Mutating an antibody Fv against an MpsC domain protein

Our target is the Na+-translocating membrane potential-generating system MpsC domain-containing protein from Clostridiaceae.

The target sequence: MSLKGNLEMKISNALMHFEKEEIGRGAEEAMAHIFKDMIIVRLKKVLTPAEKRLAQSPEGRKTIKEFRYMLEDVLRSKLEAIIEDIVKVKVVSIHCDISTKTGEYLMVFVMEKDVESLFKE

The starting antibody, numbered sequentially along each chain: VH: EVQLVESGGGLVQPGGSLRLSCAASGFTSSNYTDHWVRQAPGKGLEWVAYINGHIGRTDYADSVKGRFTISADTSKNTAYLQMNSLRAEDTAVYYCSRSGTSKDGFRYIEYWGQGTLVTVSS VL: DIQMTQSPSSLSASVGDRVTITCRASQAIYAFLAWYQQKPGKAPKLLIYAADSLQSGVPSRFSGSGSGTDFTLTISSLQPEDFATYYCQSEDTPYTFGQGTKVEIK

Backbone model:
Amino acid sequence: MSLKGNLEMKISNALMHFEKEEIGRGAEEAMAHIFKDMIIVRLKKVLTPAEKRLAQSPEGRKTIKEFRYMLEDVLRSKLEAIIEDIVKVKVVSIHCDISTKTGEYLMVFVMEKDVESLFKE
Amino acid sequence: EVQLVESGGGLVQPGGSLRLSCAASGFTSSNYTDHWVRQAPGKGLEWVAYINGHIGRTDYADSVKGRFTISADTSKNTAYLQMNSLRAEDTAVYYCSRSGTSKDGFRYIEYWGQGTLVTVSS
Amino acid sequence: DIQMTQSPSSLSASVGDRVTITCRASQAIYAFLAWYQQKPGKAPKLLIYAADSLQSGVPSRFSGSGSGTDFTLTISSLQPEDFATYYCQSEDTPYTFGQGTKVEIK
């Protein structure tokens, strides 16, 4: 496994664990991709059965997005600390959204330093 | 000025317990790691444990797992090392240390206390 | 746990010499490696972080290189105050130290 791939796996595992511990439900799969100063994370199938029922209407989909936005805001400092603990670089900003159609939760962490510089010669 | 001060060292018999404290002052960050590092007389440095009190994450060297517990009271800006079932090989100077952040945002262990001596002897 | 192996365990050198110390990790640790200097009776002092970044206040004769598993600390021109023991450390859990390299005056 490449150095980059190993670090990506540590990130995806940590965020899978975070989802389970903090939100009370696990994602089916997590993928992390390091690209320059960004870390892009995809958590698949994060909707609960209740959220899947809510997603059947426009009002329900809006409610899910608002709930997830508020939850990310509450948990922002912890998300930052988890990523910083792994890659040793400060997070500048976090950008998140959930797809109520696919159940995918997308997170993009913008880092203060080019993270790829940690494993280049 | 930032400072780390260890306390709680002393002489203890094998099988005994001891609790070390690391009092921090002058630090402003809430996202940092605290570490315990020990050095037996005439020997090298050995990492013992870390805690990130902000996220509740801890880890231990294999040599101390199950016997030592690291904890933090963030309201008192203090980290602790509870050492149980002490053995002669645990005799060392114990340092606490804390992470800092570089100008370009990289986290590293920057700050060290003066150390406290723990002697485990019959 | 990760093992960190330093070479050599000790060396003798003269003022002005170029000194090279190596550190090998048993697993890839990216650029997460620190170098420390320790003098008798003192806490360690950080020299290099992130494998190659010089800590503030450390003289430019110190430099670090490497990534992954193989790392090097170089002192380009040894000074009297540089006689000490040097340690590498992984900057990720487990935060294992190398066994140390004692640099002595010849």

Every structure and outcome here is a computed prediction, with no experiment to confirm it.

We begin with heavy H54T, and its predicted effect on target engagement is an improvement over the starting design. Heavy His54, in CDR-H2, hydrogen bonds to the target's Ser77 and rests against Ala81; threonine keeps only the Ala81 contact. Elsewhere, heavy Phe106 reaches the target's Val89, while light Ala31 loses a backbone hydrogen bond to Leu118. These contacts don't readily explain the gain. This variant becomes the reference, our best design so far.

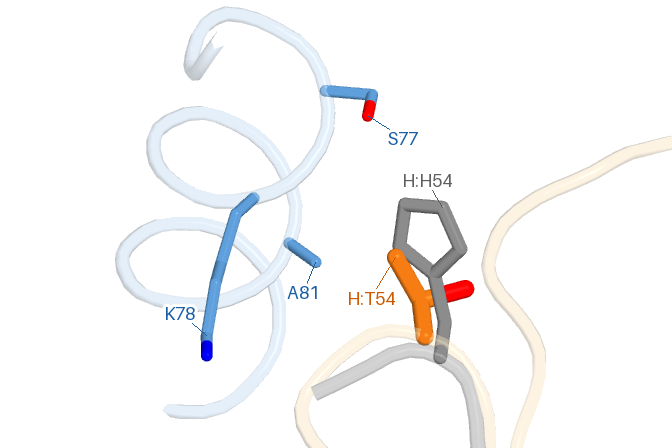
Heavy H54T beside the target's Ser77, Lys78 and Ala81, with the old side chain gray, the new one orange and target residues blue. Each close-up shows one of several predicted models, with close polar atoms joined by dashes; the text goes by what most predictions agree on, which may be fewer bonds.

Heavy N31G with heavy T33D may render the binder far less potent than the reference in predicted binding. In CDR-H1, heavy Asn31 lies against the target's Ala81 and hydrogen bonds to Glu84, whereas glycine holds no steady contact. Heavy Asp33, meanwhile, puts a negative charge near the target's Asp85. Either the lost bond or the repulsion could be responsible, and we keep the reference.

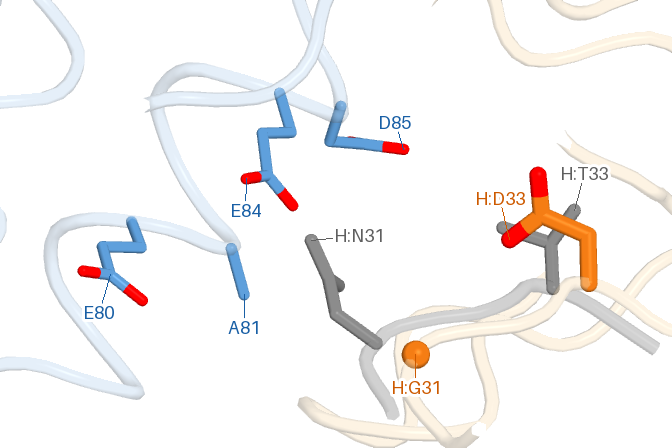
Heavy N31G and T33D with the target's Glu80, Ala81, Glu84 and Asp85.

In the variant with heavy N31D and light E91K, the modelled bond with the target is much weaker than in the reference. No reliable pose emerges, so we reason from the old contacts. Heavy Asp31 would face the target's Glu84, and light Lys91, in CDR-L3, would sit near the target's Lys88. Both mutations plausibly bring like charges together.

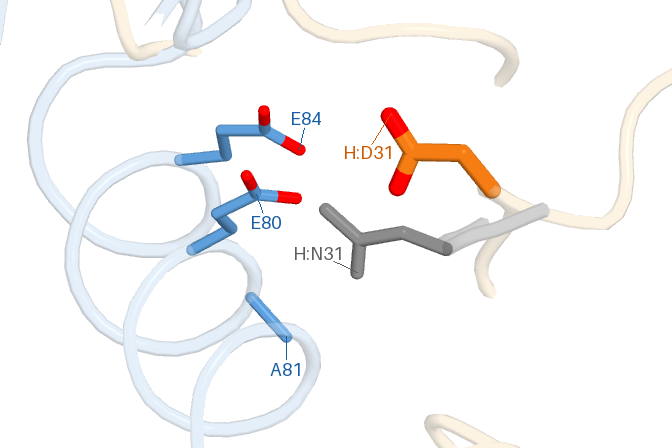
Heavy N31D, laid onto the earlier pose, with the target's Glu80, Ala81 and Glu84.

Heavy R107Y with light Y95W is likely, by prediction, to be very detrimental to binding. In the reference, heavy Arg107 of CDR-H3 forms salt bridges with the target's Glu84 and Asp85 and pairs backbones with Lys88, which also hydrogen bonds to light Tyr95. The variant has no dependable placement. Bulky rings may crowd this area, though we can't separate their effects.

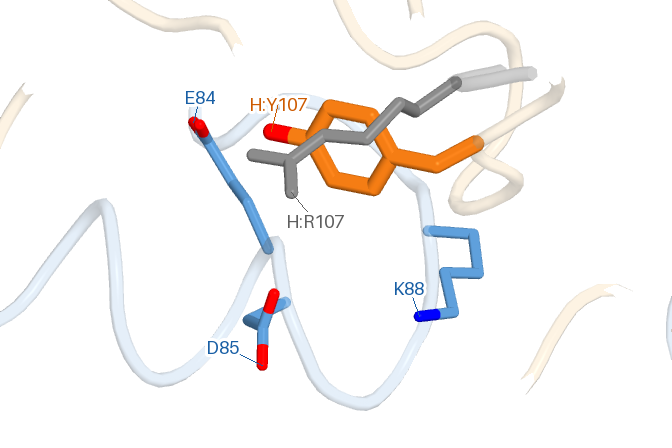
Heavy R107Y, superimposed on the earlier pose, with the target's Glu84, Asp85 and Lys88.

Next come heavy N52D and light F32Y, and predicted engagement falls sharply relative to the reference. Heavy Asn52 grazes the target's Ala81 and Asp85, so aspartate would set acid beside acid. Light Phe32, in CDR-L1, nestles against the target's Val87, Lys88 and Leu118, where an added hydroxyl may fit poorly. With the new pose uncertain, both ideas remain inferences.

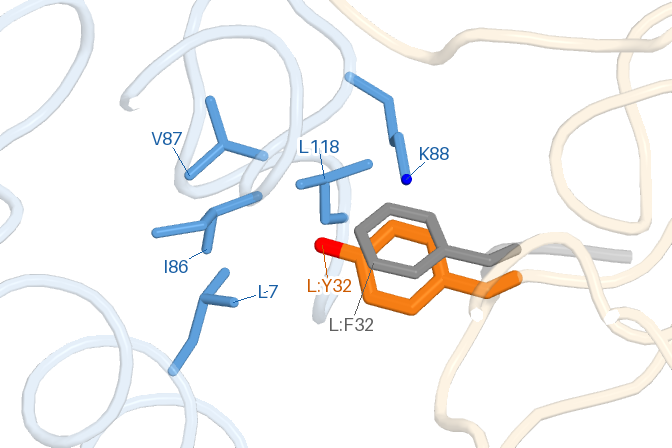
Light F32Y, laid onto the earlier pose, among the target's Leu7, Ile86, Val87, Lys88 and Leu118.

Light Y30M with light F32K is expected to make the binder far less potent than the reference. Light Tyr30 covers the target's Leu3, Leu7 and Phe119 and hydrogen bonds to Asn6. Methionine is at least hydrophobic, but lysine in place of light Phe32 would bring a positive charge to a greasy surface beside the target's Lys88. That seems the likelier problem, although there is no trustworthy pose to check.

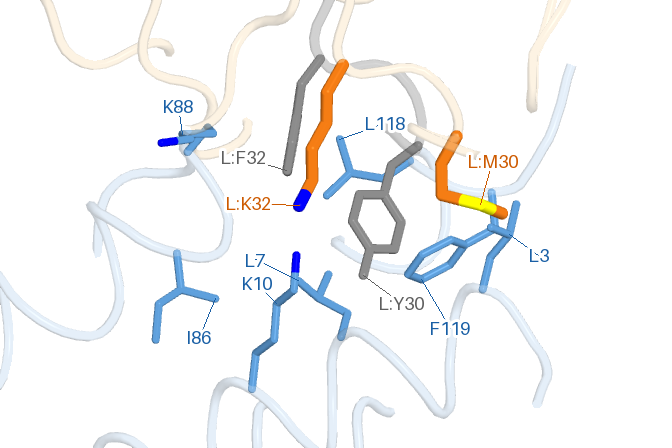
Light Y30M and F32K on the earlier pose, near the target's Leu3, Leu7, Lys88, Leu118 and Phe119.

With heavy K103R and light E91N, the computed bond is stronger than in the reference. Before and after, heavy position 103 in CDR-H3 only brushes the target's Glu112, and light position 91 only brushes Lys88. The changes appear elsewhere: heavy Asn52 now hydrogen bonds to the target's Asp85, and light Ala31 recovers its backbone bond to Leu118. The benefit may be indirect, and we carry both mutations forward as the new reference.

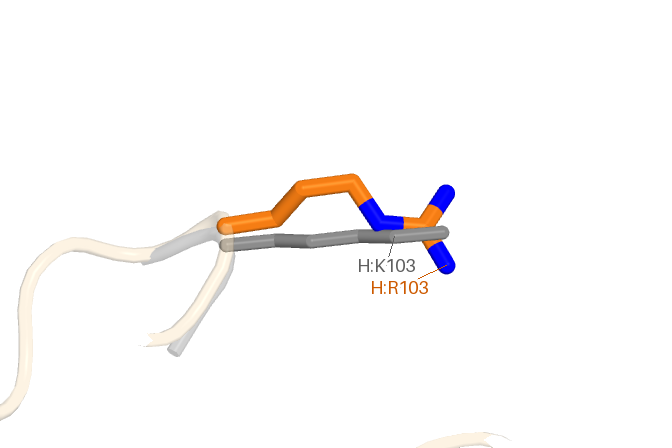
Heavy K103R, with no target residue close enough to be drawn.

Heavy R103N with light Y95N is predicted to be highly detrimental to binding. Heavy Arg103 has only a marginal contact with the target's Glu112, while light Tyr95 hydrogen bonds to Lys88. The much shorter asparagine may not reach that lysine, but the variant can't be placed with confidence, and either mutation could matter.

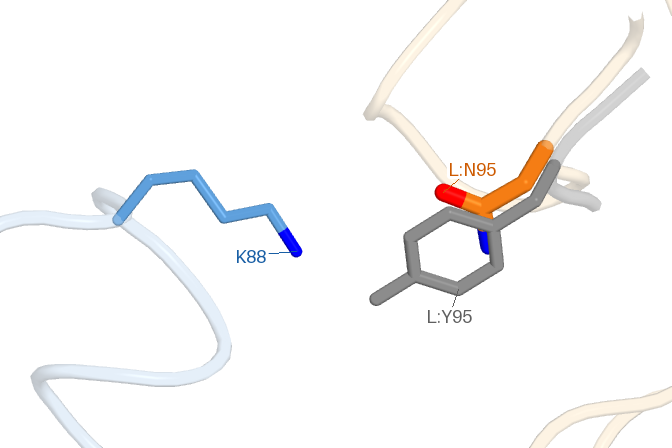
Light Y95N beside the target's Lys88.

For heavy Y50W with heavy I55T, the modelled effect is a large drop in engagement. Both sit in CDR-H2, where heavy Tyr50 hydrogen bonds to the target's Asp85 and heavy Ile55 lies along Ala81, Ile82 and Asp85. Tryptophan lacks the hydroxyl, and threonine offers less hydrophobic surface. No convincing pose remains, perhaps because the hold on this helix loosens.

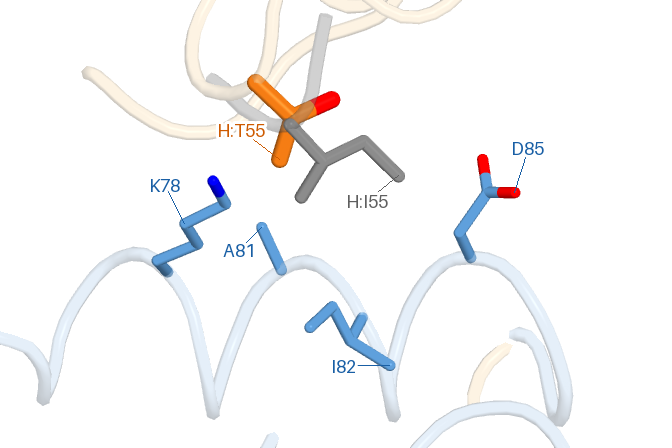
Heavy I55T, laid onto the earlier pose, with the target's Lys78, Ala81, Ile82 and Asp85.

Light A31V with light D92Y may leave the binder far less potent than the reference, according to the prediction. Light Ala31 had fitted against the target's Leu118, and light Asp92 had a salt bridge with Lys88. Now the pose shifts: light Val31 skims the target's Asn13, and light Tyr92 lands on Met16, His17 and Lys20. CDR-H2 also loses contacts with the target's Asp85. The new packing apparently doesn't repay those losses.

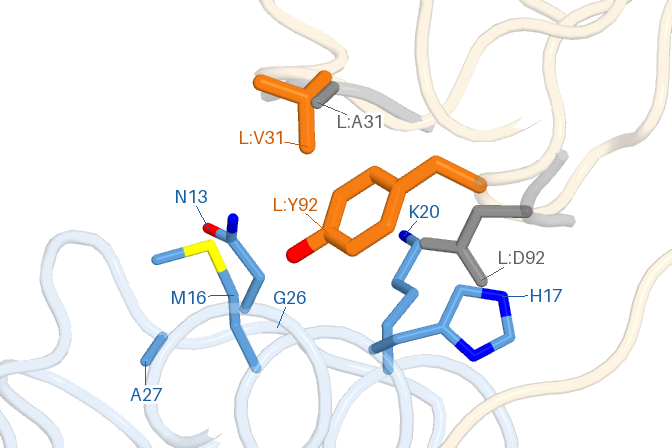
Light D92Y and A31V, with the old binder laid onto the new pose, near the target's Asn13, Met16, His17 and Lys20.

In the variant carrying heavy R103F and light Y95F, the predicted bond is much weaker than in the reference. Phenylalanine removes the heavy-chain charge near the target's Glu112, and on the light chain it removes the hydroxyl that bonds to Lys88. The pose is unresolved, so we can't say which matters more.

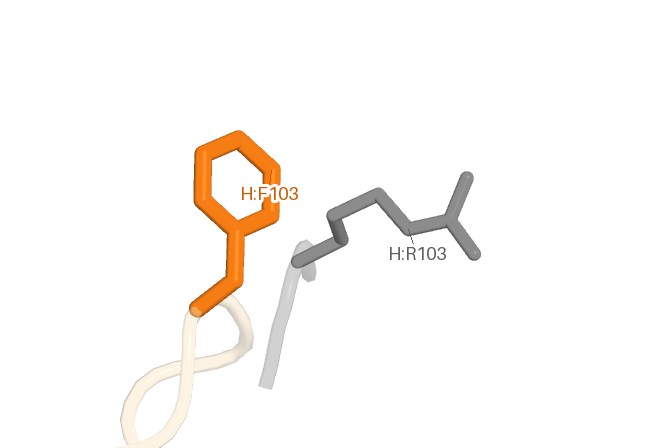
Heavy R103F, with no target residue near enough to appear.

Light F32W with light Y95F is likely detrimental to modelled binding. Light Trp32 keeps the target's Lys88 and Leu118 but trades Val87 for Leu7, and light Phe95 merely grazes Lys88. Light Tyr30 loses its hold on the target's Asn6 and Leu7, and light Ala31 its bond to Leu118, suggesting that the larger ring displaces its neighbours. Notice that Y95F is compatible with a pose here, which hints that heavy R103F contributed to the previous step's larger drop.

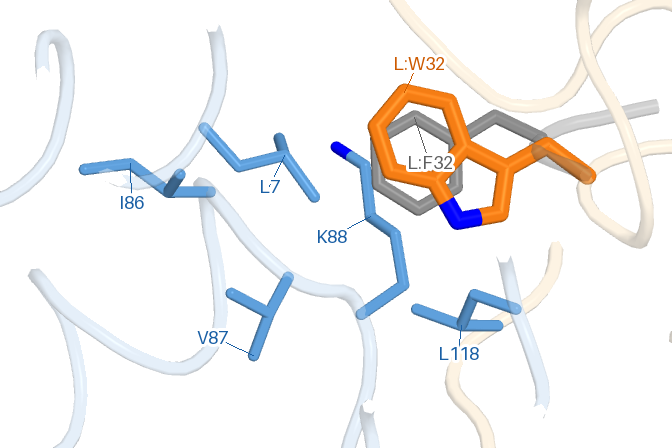
Light F32W among the target's Leu7, Ile86, Val87, Lys88 and Leu118.

Now take heavy T54Y with heavy I55H: computed engagement is greatly reduced relative to the reference. The old residues both rest on the target's Ala81, with heavy Ile55 also covering Ile82 and Asp85. The variant binds in a different predicted pose, with heavy Tyr54 on the target's Met9 and Met31, and heavy His55 against Ser12, Met16, Glu29 and Ala30, hydrogen bonding to Asn13 and the Ala30 backbone. The rings may be too large for the original site.

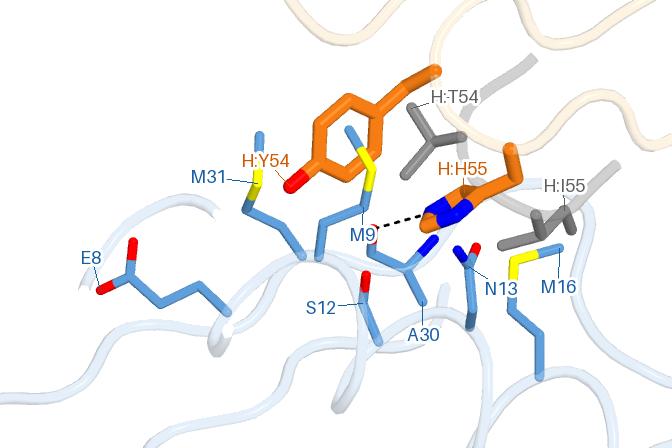
Heavy I55H and T54Y, with the old binder laid onto the new pose, near the target's Met9, Ser12, Asn13, Met16, Ala30 and Met31.

Heavy R107G with light Y30L is predicted to render the binder more potent than the reference. Heavy Gly107 gives up arginine's salt bridge with the target's Glu84 but still bonds to Lys88 through its backbone. Light Leu30 drops the contacts with the target's Asn6 and Phe119, keeps Leu3 and Leu7, and adds Leu118, a good chemical match.

CDR-H3 also rearranges its contacts. Heavy Thr101 gains a backbone bond to the target's Lys90, heavy Arg103 settles against Glu112, and heavy Phe106 reaches Glu84. Heavy Asp104 loses its salt bridge to the target's Lys113, and heavy Gly105 and light Ser67 lose bonds to the backbones of Lys90 and Lys120, respectively. Glycine may let the loop seat better, but neither mutation is tested alone. Both enter the reference.

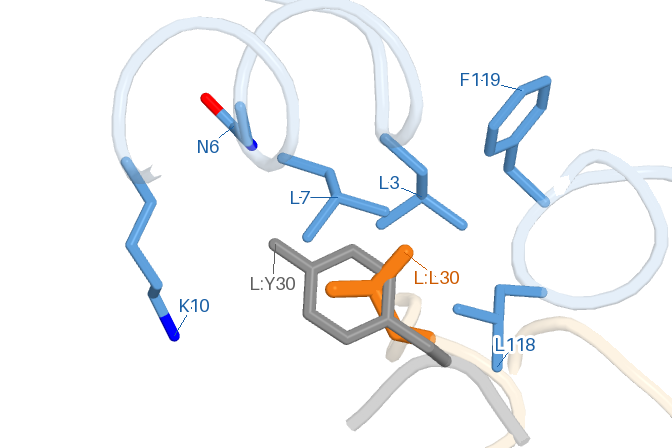
Light Y30L with the target's Leu3, Asn6, Leu7, Lys10, Leu118 and Phe119.

With heavy D104G and heavy F106Y, the expected bond is weaker than in the reference. Heavy Asp104 has no stable contact by now, and glycine only skims the target's Lys113. Heavy Tyr106 adds a hydrogen bond to the target's Glu84 and stays on Lys88 and Lys90, but loses Val89. That hydrophobic contact may be worth more than the new bond, or glycine may loosen the loop.

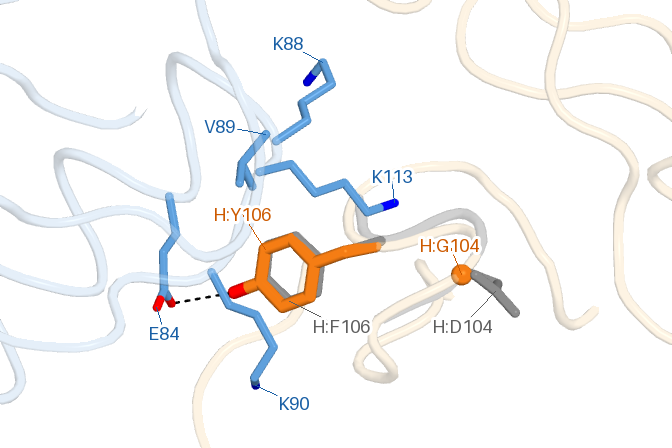
Heavy F106Y and D104G with the target's Glu84, Lys88, Val89, Lys90 and Lys113.

Heavy R57K with heavy D104G is likely to be strongly detrimental to predicted binding. In CDR-H2, lysine preserves arginine's salt bridge to the target's Asp85, and heavy position 104 has no lasting contact either way. Yet heavy Asn52 loses its bond to the target's Asp85, heavy Phe106 leaves Val89, and heavy Gly107 loses its bond to Lys88. D104G is shared with the previous step, as is the lost Val89 contact, so it is a suspect, though never isolated.

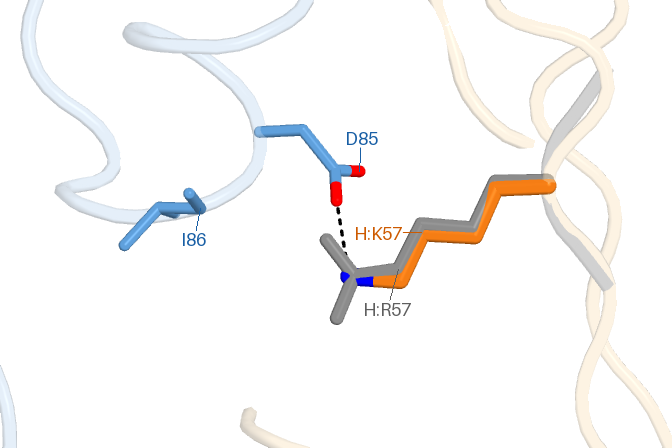
Heavy R57K beside the target's Asp85 and Ile86.

For heavy S102L alone, modelled engagement is far below the reference. Serine and leucine both make only glancing contact with the target's Lys90. But heavy Thr101 and heavy Phe106 both lose their contacts with that lysine, and heavy Arg103 comes off the target's Glu112. We can infer that a small polar residue here supports the shape of CDR-H3, and we leave the serine in place.

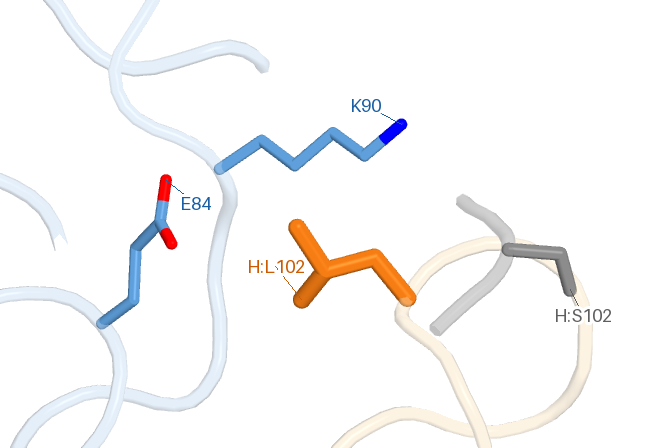
Heavy S102L with the target's Glu84 and Lys90.

The best design overall carries heavy H54T, K103R and R107G with light Y30L and E91N. Its interface is confidently modelled, and its predicted binding is far better than at the start.

Its sequence: VH: EVQLVESGGGLVQPGGSLRLSCAASGFTSSNYTDHWVRQAPGKGLEWVAYINGTIGRTDYADSVKGRFTISADTSKNTAYLQMNSLRAEDTAVYYCSRSGTSRDGFGYIEYWGQGTLVTVSS VL: DIQMTQSPSSLSASVGDRVTITCRASQAILAFLAWYQQKPGKAPKLLIYAADSLQSGVPSRFSGSGSGTDFTLTISSLQPEDFATYYCQSNDTPYTFGQGTKVEIK

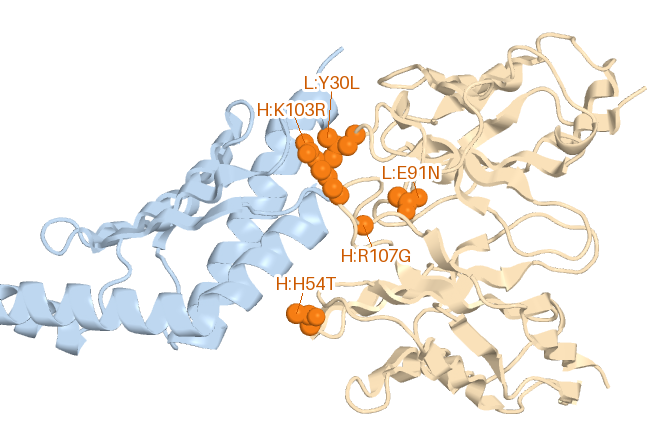
The whole final complex, with the target pale blue, the binder pale orange and the side chains that differ from the start as orange spheres.

So what does this target want? Along its helix bearing Glu84 and Asp85, the predictions favor hydrogen bond donors and a positive charge: heavy Asn31, Tyr50, Asn52 and Arg57. Beside them, compact heavy Thr54 and hydrophobic heavy Ile55 suit the surface around the target's Ala81.

On the target's loop from Lys88 to Lys90, they favor backbone bonds from heavy Thr101, heavy Gly107 and light Asn91, with aromatic packing from heavy Phe106 and Tyr108. Heavy position 102 does better as serine than leucine, and heavy Arg103 lies against the target's Glu112, despite the like charge of Lys113 nearby.

Across the target's Leu3, Leu7, Val87 and Leu118, they favor the hydrophobic run of light Leu30, Ala31 and Phe32, with light Asp92 meeting the target's Lys10. Every variant replacing light Phe32 or Tyr95 fares worse.

Although most mutations come in pairs, the predictions argue against acids facing the target's Glu84 and Asp85, lysines near its Lys88, larger rings at close-fitting positions, and changes that unsettle CDR-H3, even where the side chain hardly meets the target.